# Reshaping an antibody against SdhE, candidate by candidate

The starting design was an antibody Fv set against a mostly helical surface of SdhE, an FAD assembly factor from Suttonella.

Target sequence: MNPRLKWLCRRGMKELDLLMESYLQQDYPQASKARQVAFEKLLGYQDPLILDLLFGRERDADAEVQALIDILHDYQVAKAGE

Starting design: VH: QVQLVQSGAEVKKPGSSVKVSCKASGGSLSTHRISWVRQAPGQGLEWMGWIFAALRRENYAQKFQGRVIITADESSNTAYMELNSLKSEDTAVYYCAKLDTGLSEEGFKVVALGLDIWGQGTMVTVSS VL: DIVLTQTPLSLPVSLGDQASISCRSSQSLLHSDGNTYLHWYLQKPGQSPKLLIYKVSDRHSGVPDRFSGSGSGTDFTLKISRVEAEDLGVYFCSQVGKKLRITFGAGTKLELK

Modelled complex:
């Protein structure tokens, strides 16, 4: 796991941290390069924008970021392999 | 808006297999949970399973476990449902459909909003 | 698996009538998150099903307000305040459960007298 990305997932909000860290741990390594780049771009957004996107109040003009948001709308957080 | 277009009707013999395709346009198929649902003539709807291709996850109804294989090809934006060991009782219209979902602000729980986009259906007739 | 039982199986109406369709589940549909994922679909003759109502009572985009859903636990109802010709067809209730697995009721055919 990339330590910089793990740090960027920690936003100080329990639910958001859990969602981002779960994706980074479980699905980011197997994602396409385009999807990995989109996740890194999403992590660069400010939290209010991330939340607006996640809750469907906004759509991102970047189709790759919006594709990732569409995944996260249906992301059932799974417990990491302990 | 996403549209789902399915392959044409098929006539099959008992014991054979069928593979129905579901091509998405106007959006990516792999970033959504795609279900397969069938309807025998004059009968109700029966859920067969779903695929979430971007996450490489599938789930099958118990009745079809071991006989159905649901796959997807991201490069062609197409999902597939393969049903093996066909019987006359498998004669039905087969639909693909997209599950609409949201995220609850309270607890970030997945909220199921129903099957909002459906393919046109594919008639599969199993007869000897 | 959760079983959904719809009544009636056939509902003859005149245009302008109020119609009421019942869906009963074999167990409570109240999830641990406090939500109930009970949905209603209309299938018109020769067409694919279309979503009408989601989460018991919320109308899908473009669905007229003459459609309303209600209920909780195991008992749910779809009402049409004034039936129009475009409302004829088969109505299905559906639930989404654990691991987003889905079941359907057997359907209620809304038809002219």
């Amino acid at each position: 796991m990339n330590p910089r990305l793990k740090w960027l997932c920690r936003r100080g909000m329990k639910e958001l941290d859990l969602l981002m860290e779960s994706y980074l741990q479980q699905d980011y390594p197997q994602a396409s390069k385009a999807r990995q780049v989109a996740f890194e771009k999403l992590l660069g957004y400010q939290d209010p924008l991330i939340l607006d996107l996640l809750f469907g109040r906004e759509r991102d003009a970047d189709a790759e970021v919006q594709a990732l948001i569409d995944i996260l709308h249906d992301y059932q957080v799974a417990k990491a392999g302990e | 808006q996403v549209q789902l277009v399915q392959s044409g009707a098929e006539v099959k013999k008992p014991g054979s297999s069928v593979k129905v395709s579901c091509k998405a346009s106007g959006g990516s198929l792999s970033t959504h949970r795609i279900s397969w649902v069938r309807q025998a003539p004059g009968q109700g709807l029966e859920w067969m399973g779903w695929i979430f291709a971007a996450l490489r996850r599938e789930n099958y109804a118990q009745k079809f476990q071991g006989r159905v294989i649901i796959t997807a090809d991201e490069s062609s934006n197409t999902a597939y449902m393969e049903l093996n060991s066909l019987k006359s009782e498998d004669t039905a219209v087969y639909y693909c459909a997209k599950l609409d979902t949201g995220l609850s602000e309270e607890g970030f729980k997945v909220v199921a909003l129903g099957l909002d986009i459906w393919g046109q259906g594919t008639m599969v007739t199993v007869s000897s | 698996d959760i079983v959904l039982t719809q009544t009636p199986l056939s509902l003859p109406v005149s245009l302008g009538d109020q119609a009421s369709i019942s869906c009963r589940s074999s167990q409570s549909l109240l999830h641990s998150d406090g939500n109930t994922y009970l949905h209603w679909y209309l299938q018109k003759p020769g067409q694919s099903p279309k979503l009408l109502i989601y989460k018991v009572s919320d109308r899908h985009s473009g669905v007229p307000d003459r459609f309303s859903g209600s209920g909780s636990g195991t008992d749910f109802t779809l009402k049409i305040s004034r039936v129009e010709a475009e409302d004829l067809g088969v109505y299905f209730c559906s639930q989404v459960g654990k691991k987003l697995r889905i079941t359907f009721g057997a359907g209620t055919k809304l038809e002219l007298k």

Every structure here was computed rather than measured, as was every verdict on whether binding rose, fell or held. Residues are numbered sequentially along each chain, not by an antibody scheme.

VH made all the steady contacts at first. Its CDR-H1 and CDR-H2 lay along the target helix bearing D70, I71 and D74, with salt bridges from VH R33 to target D74 and VH R57 to target D27. In CDR-H3, VH E105 paired with the target's own R57, while VH F108 rested in a largely hydrophobic patch of target M13, E15, L16, L19, L51 and F55.

## Candidate 1

Together, VH T31S, VH T101A and VL Y37L decreased predicted affinity. VH S31 still touched target A67 and I71, VH A101 still met target D74, and VL position 37 had no steady contact either way. Some contacts formed elsewhere, but VH R57 lost its salt bridge and VH R33 its hydrogen bond to the target D74 backbone, which may have been the cost. The starting design stayed in place.

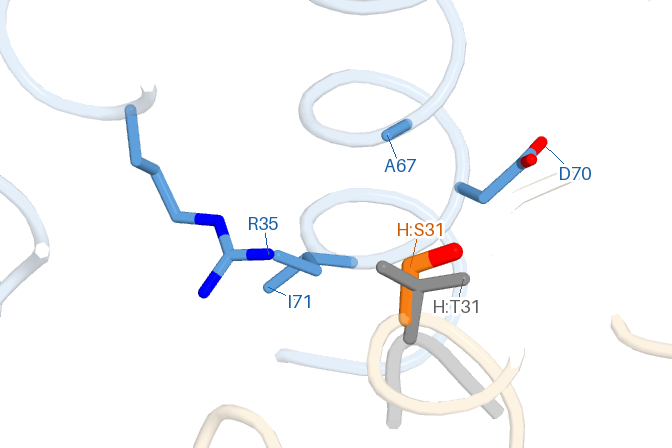
VH T31S near target A67, D70 and I71, with the old side chain gray, the new one orange and target residues blue. Each close-up shows one of several predicted models, with close polar atoms joined by dashes; the text counts only contacts that most of the models share.

## Candidate 2

Combining VH T31S, D100N, T101A and F108W made the antibody more likely to bind, by the model. VH W108 kept all the phenylalanine's partners and added target L54, suggesting the patch had room for a larger ring. VH A101 traded packing on target D74 for a backbone hydrogen bond to target H73. VH S31 kept the same neighbors, and VH N100 had no steady contact. No replacement could take sole credit, and all four entered the best design so far.

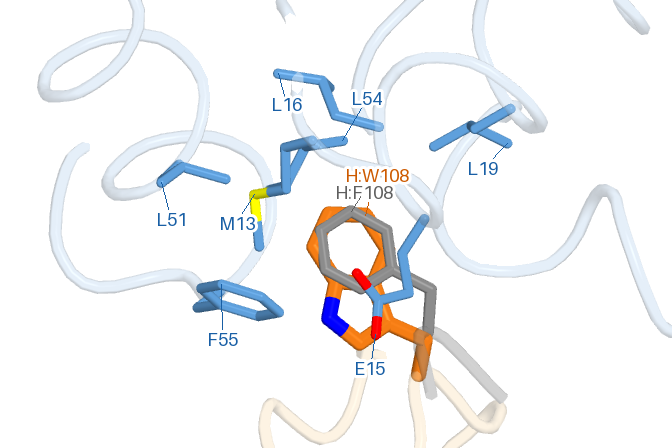
VH F108W among target M13, E15, L16, L19, L51, L54 and F55.

## Candidate 3

With VH R57T alone, predicted affinity fell sharply. In the best design so far, this arginine had hydrogen-bonded to the target A78 backbone, despite sitting near the positive charge of target K79. With threonine, no reliable pose emerged, perhaps because the short side chain lacked the reach. Arginine stayed.

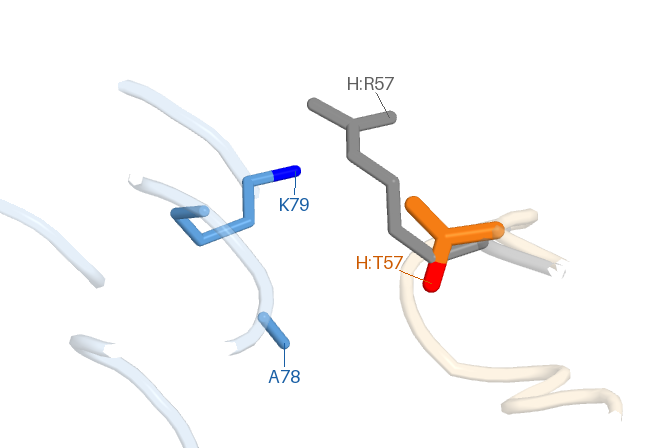
VH R57T near target A78 and K79, with the variant laid onto the earlier design's pose.

## Candidate 4

VH F52W, L55V, R56S and V110L left the design far less likely to bind, by the model. The pose shifted. VH W52 exchanged target A78 for Y75, while the shorter VH V55 kept target D27 but lost I71, Y75 and K79. VH L110 lost valine's contacts with target D74 and V77, and VH S56 gave up only a faint touch on target Q30. Poorer packing along the helix was the likely problem, and the set was dropped.

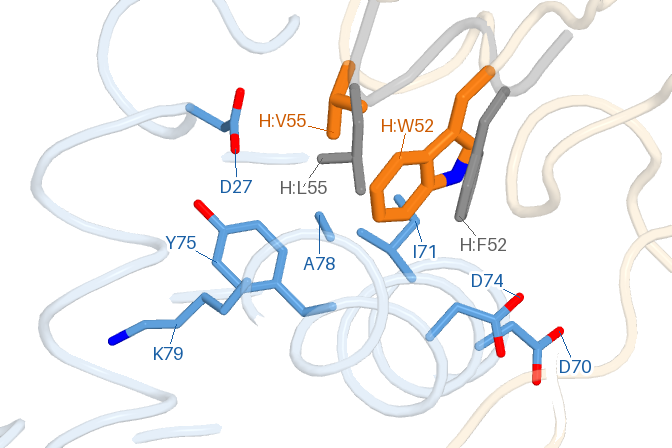
VH F52W and L55V beside target D27, I71, D74, Y75, A78 and K79.

## Candidate 5

VH G102K, VL D33N and VL Y37L lowered predicted affinity. The glycine had grazed target H73, but none of the new residues made a steady contact. The interface offered little explanation, and none was kept.

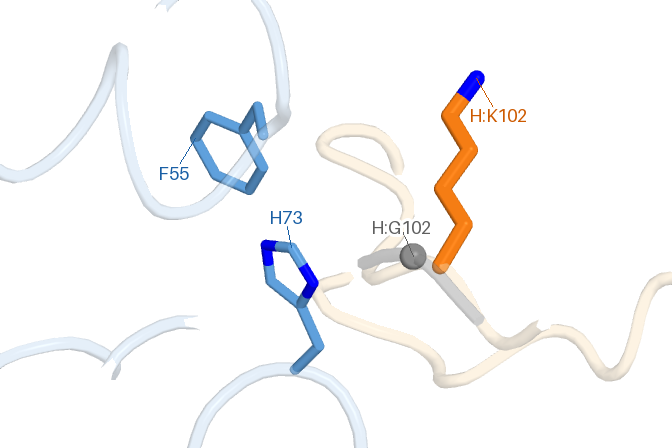
VH G102K near target F55 and H73.

## Candidate 6

The single replacement VH W108M made binding less likely in the model. Methionine stayed in the patch and added a backbone hydrogen bond to target Q76, but lost target L19 and L51. VH V110 also left target D74. A slim, flexible chain apparently covered this surface less well than a broad ring, so tryptophan remained.

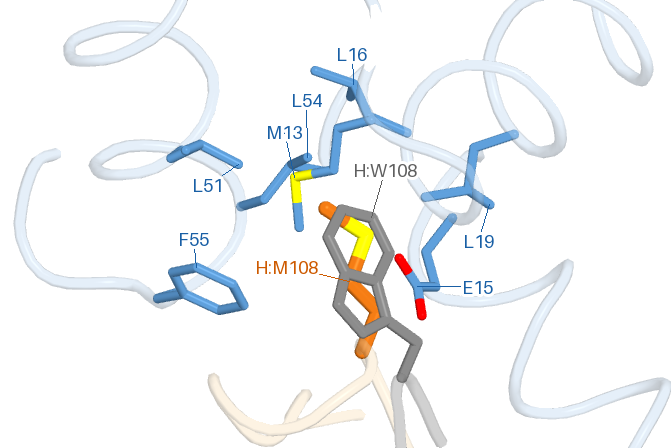
VH W108M among target M13, E15, L16, L19, L51, L54 and F55.

## Candidate 7

After VH S31T, A54K, R56G and W108A, predicted affinity dropped steeply. The model could not place the antibody with confidence. Removing the ring from the hydrophobic patch was an obvious suspect, though a charged lysine where VH A54 had met target I71 could also have hurt. All four were discarded.

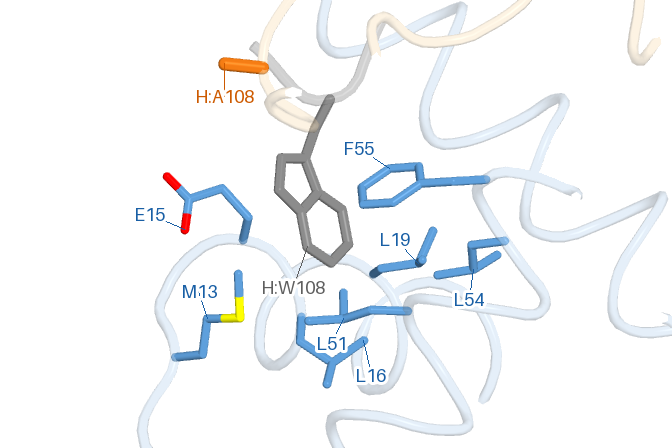
VH W108A beside target M13, E15, L16, L19, L51, L54 and F55.

## Candidate 8

VH E58T made the design much less likely to bind, by the model. No dependable pose was found, although the glutamate had no steady target contact to lose. It may have supported the shape of CDR-H2, but the contacts gave no answer. Glutamate was retained.

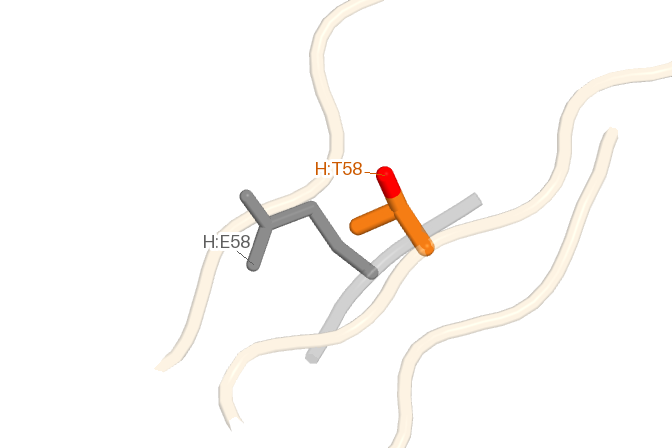
VH E58T, with no target residue close enough to be drawn.

## Candidate 9

With VH A112E, VH G114Y and VL H60F, predicted affinity increased. None of these positions had a steady target contact before or after, yet the pose shifted. VH S31 left target A67 and I71 to hydrogen-bond with D70, which VH H32 no longer packed against. The VH A54 backbone gained a hydrogen bond to target R35, and VH A101 settled against target V77. The effect was presumably indirect, perhaps through the positioning of CDR-H3. This became the best design so far.

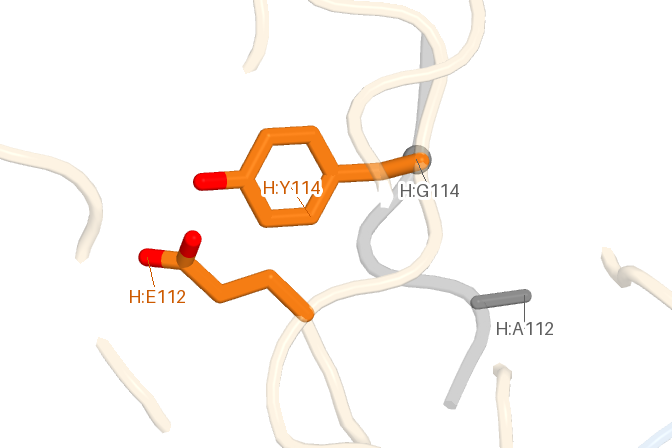
VH A112E and G114Y, with the old binder laid onto the new pose and no target residue close enough to be drawn.

## Candidate 10

VH L103F caused a large decrease in predicted affinity. Leucine had fitted against target F55, H73, Q76 and V77, and phenylalanine lost V77. A few contacts appeared elsewhere, but the hydrogen bond to target R35 vanished, as did packing of VH W108 on target Q76 and VL Y37 on target A80. The rigid ring seemed to unsettle a site shaped for a branched chain, and leucine stayed.

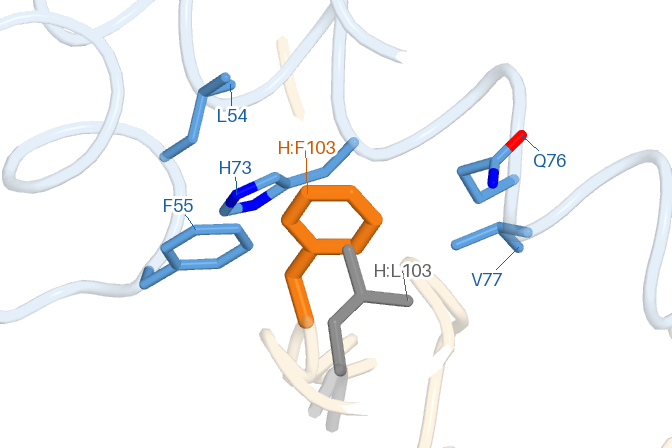
VH L103F beside target L54, F55, H73, Q76 and V77.

## Candidate 11

The model rated a design with VH F52Y, A54F, L55F and E105M far less likely to bind. It yielded no trustworthy pose. The three CDR-H2 positions had all touched target I71, so enlarging them together may have crowded it. Methionine also could not reproduce the salt bridge from VH E105 to target R57. The set was rejected.

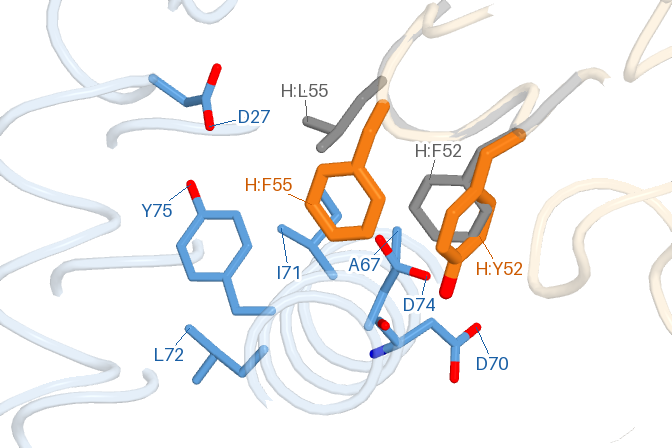
VH L55F and F52Y near target D27, I71, D74 and Y75, with the variant laid onto the earlier design's pose.

## Candidate 12

Predicted affinity fell substantially with VH N100S, VH W108F, VH V111P and VL F60H. The smaller ring at VH 108 lost packing on target L16, L51, L54 and Q76, though its backbone still bonded to Q76. The other three positions remained without steady contacts. Elsewhere, the salt bridge to target D27 and the hydrogen bond to target R35 broke. Thinner coverage of the patch probably contributed, but proline could also have reshaped the loop. Nothing was carried forward.

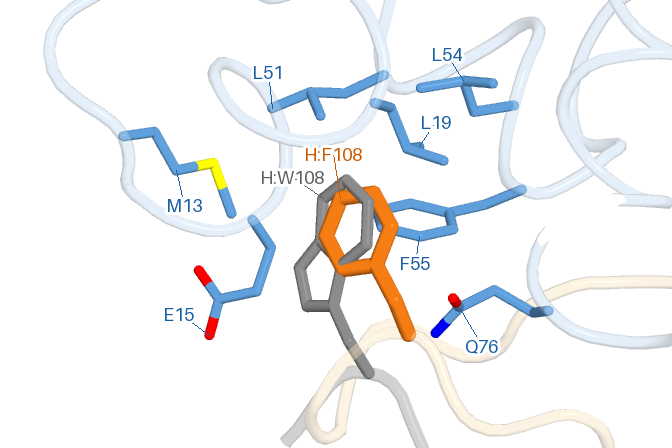
VH W108F among target M13, E15, L19, L51, L54, F55 and Q76.

## Candidate 13

VL L100F left predicted affinity essentially unchanged. Leucine had only brushed the target's C-terminal stretch, whereas phenylalanine packed against target V77 and A78. VL S32 and D33 picked up target E82 and A80, respectively, but VL K99 lost its backbone hydrogen bond to target G81. Gains and losses seemingly canceled, and leucine was kept.

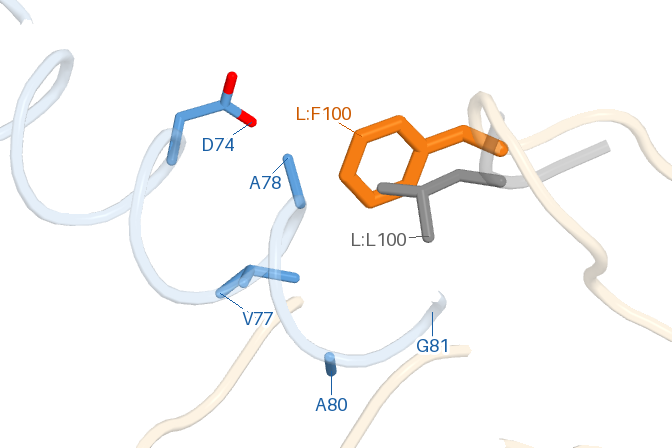
VL L100F near target V77, A78, A80 and G81.

## Candidate 14

On its own, VH G102K made the antibody more likely to bind, by the model. Glycine had no steady contact and lysine only grazed target H73, too little to explain the gain. The same replacement had been part of candidate 5, so that setback may have reflected its VL companions or the earlier background. Lysine joined the best design so far.

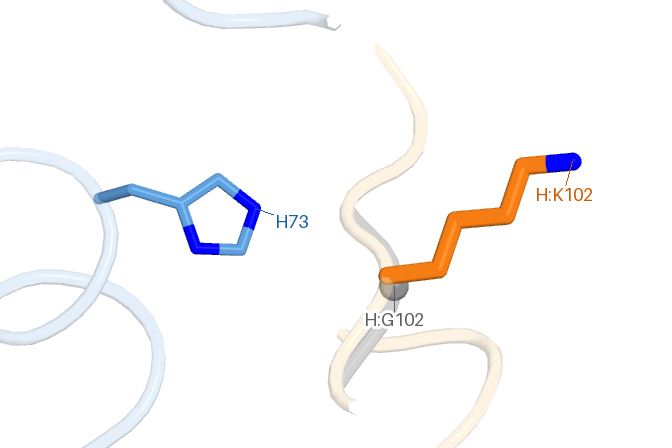
VH G102K next to target H73.

## Candidate 15

VH F52M, R57Y, A101N and L103Y brought a steep decline in predicted affinity. VH M52 kept target I71 and D74, but VH Y57 lost the salt bridge to target D27. VH N101 hydrogen-bonded to target D70 and H73, and VH Y103 reached target L19 and the L72 backbone, yet both let go of target V77. The hydrogen bond to target R35 also disappeared. The new polar contacts apparently could not offset these losses, and the set was dropped.

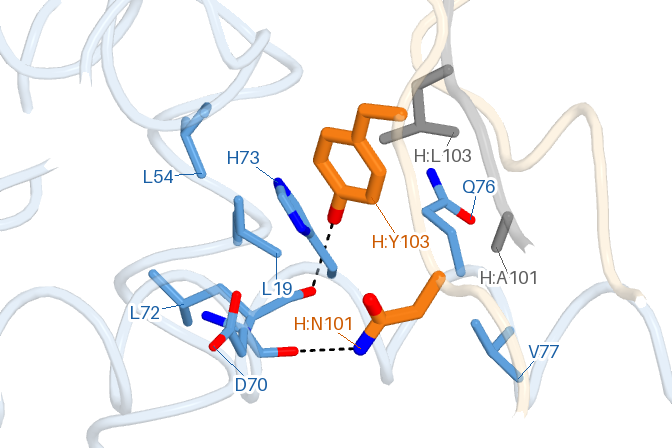
VH L103Y and A101N near target L19, D70, L72, H73, Q76 and V77.

## The final design

Candidate 14 was the overall best, with a confidently modelled interface and far higher predicted affinity than the start. It carried VH T31S, D100N, T101A, G102K, F108W, A112E and G114Y, plus VL H60F.

Final design: VH: QVQLVQSGAEVKKPGSSVKVSCKASGGSLSSHRISWVRQAPGQGLEWMGWIFAALRRENYAQKFQGRVIITADESSNTAYMELNSLKSEDTAVYYCAKLNAKLSEEGWKVVELYLDIWGQGTMVTVSS VL: DIVLTQTPLSLPVSLGDQASISCRSSQSLLHSDGNTYLHWYLQKPGQSPKLLIYKVSDRFSGVPDRFSGSGSGTDFTLKISRVEAEDLGVYFCSQVGKKLRITFGAGTKLELK

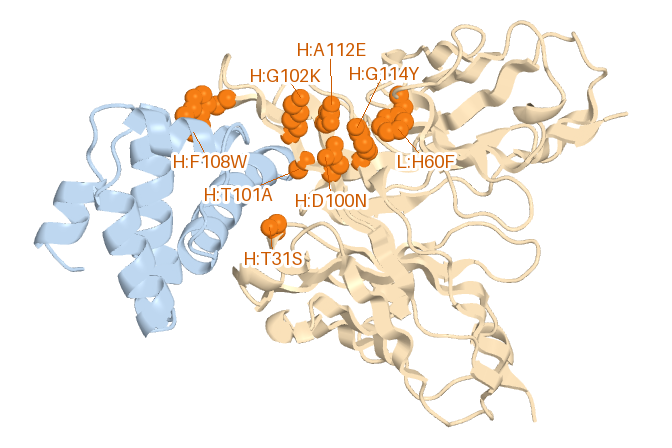
The final complex, with the target pale blue, the binder pale orange and side chains that differ from the start as orange spheres.

## What SdhE wants from a binder

The predictions favored a broad aromatic ring at VH 108, with tryptophan covering the target patch around M13, L16, L19, L51, L54 and F55. Beside it, they preferred leucine at VH 103, which joined VH A101 and V110 against target V77. VH F52, A54 and L55 supplied hydrophobic packing around target I71.

The favored design also paired charges: VH R33 with target D74, VH R57 with target D27, and VH E105 with target R57. VH S31 hydrogen-bonded to target D70, while VL H31, Y37 and K99 held the target's end at A80 and G81. Lysine was preferred to glycine at VH 102, for unclear reasons.

The predictions argued against shrinking VH 108, placing a ring at VH 103, giving up VH R57 or resizing several CDR-H2 side chains at once. They also called for care away from the contact surface, where replacing VH E58 was costly and the trio of VH E112, VH Y114 and VL F60 helped.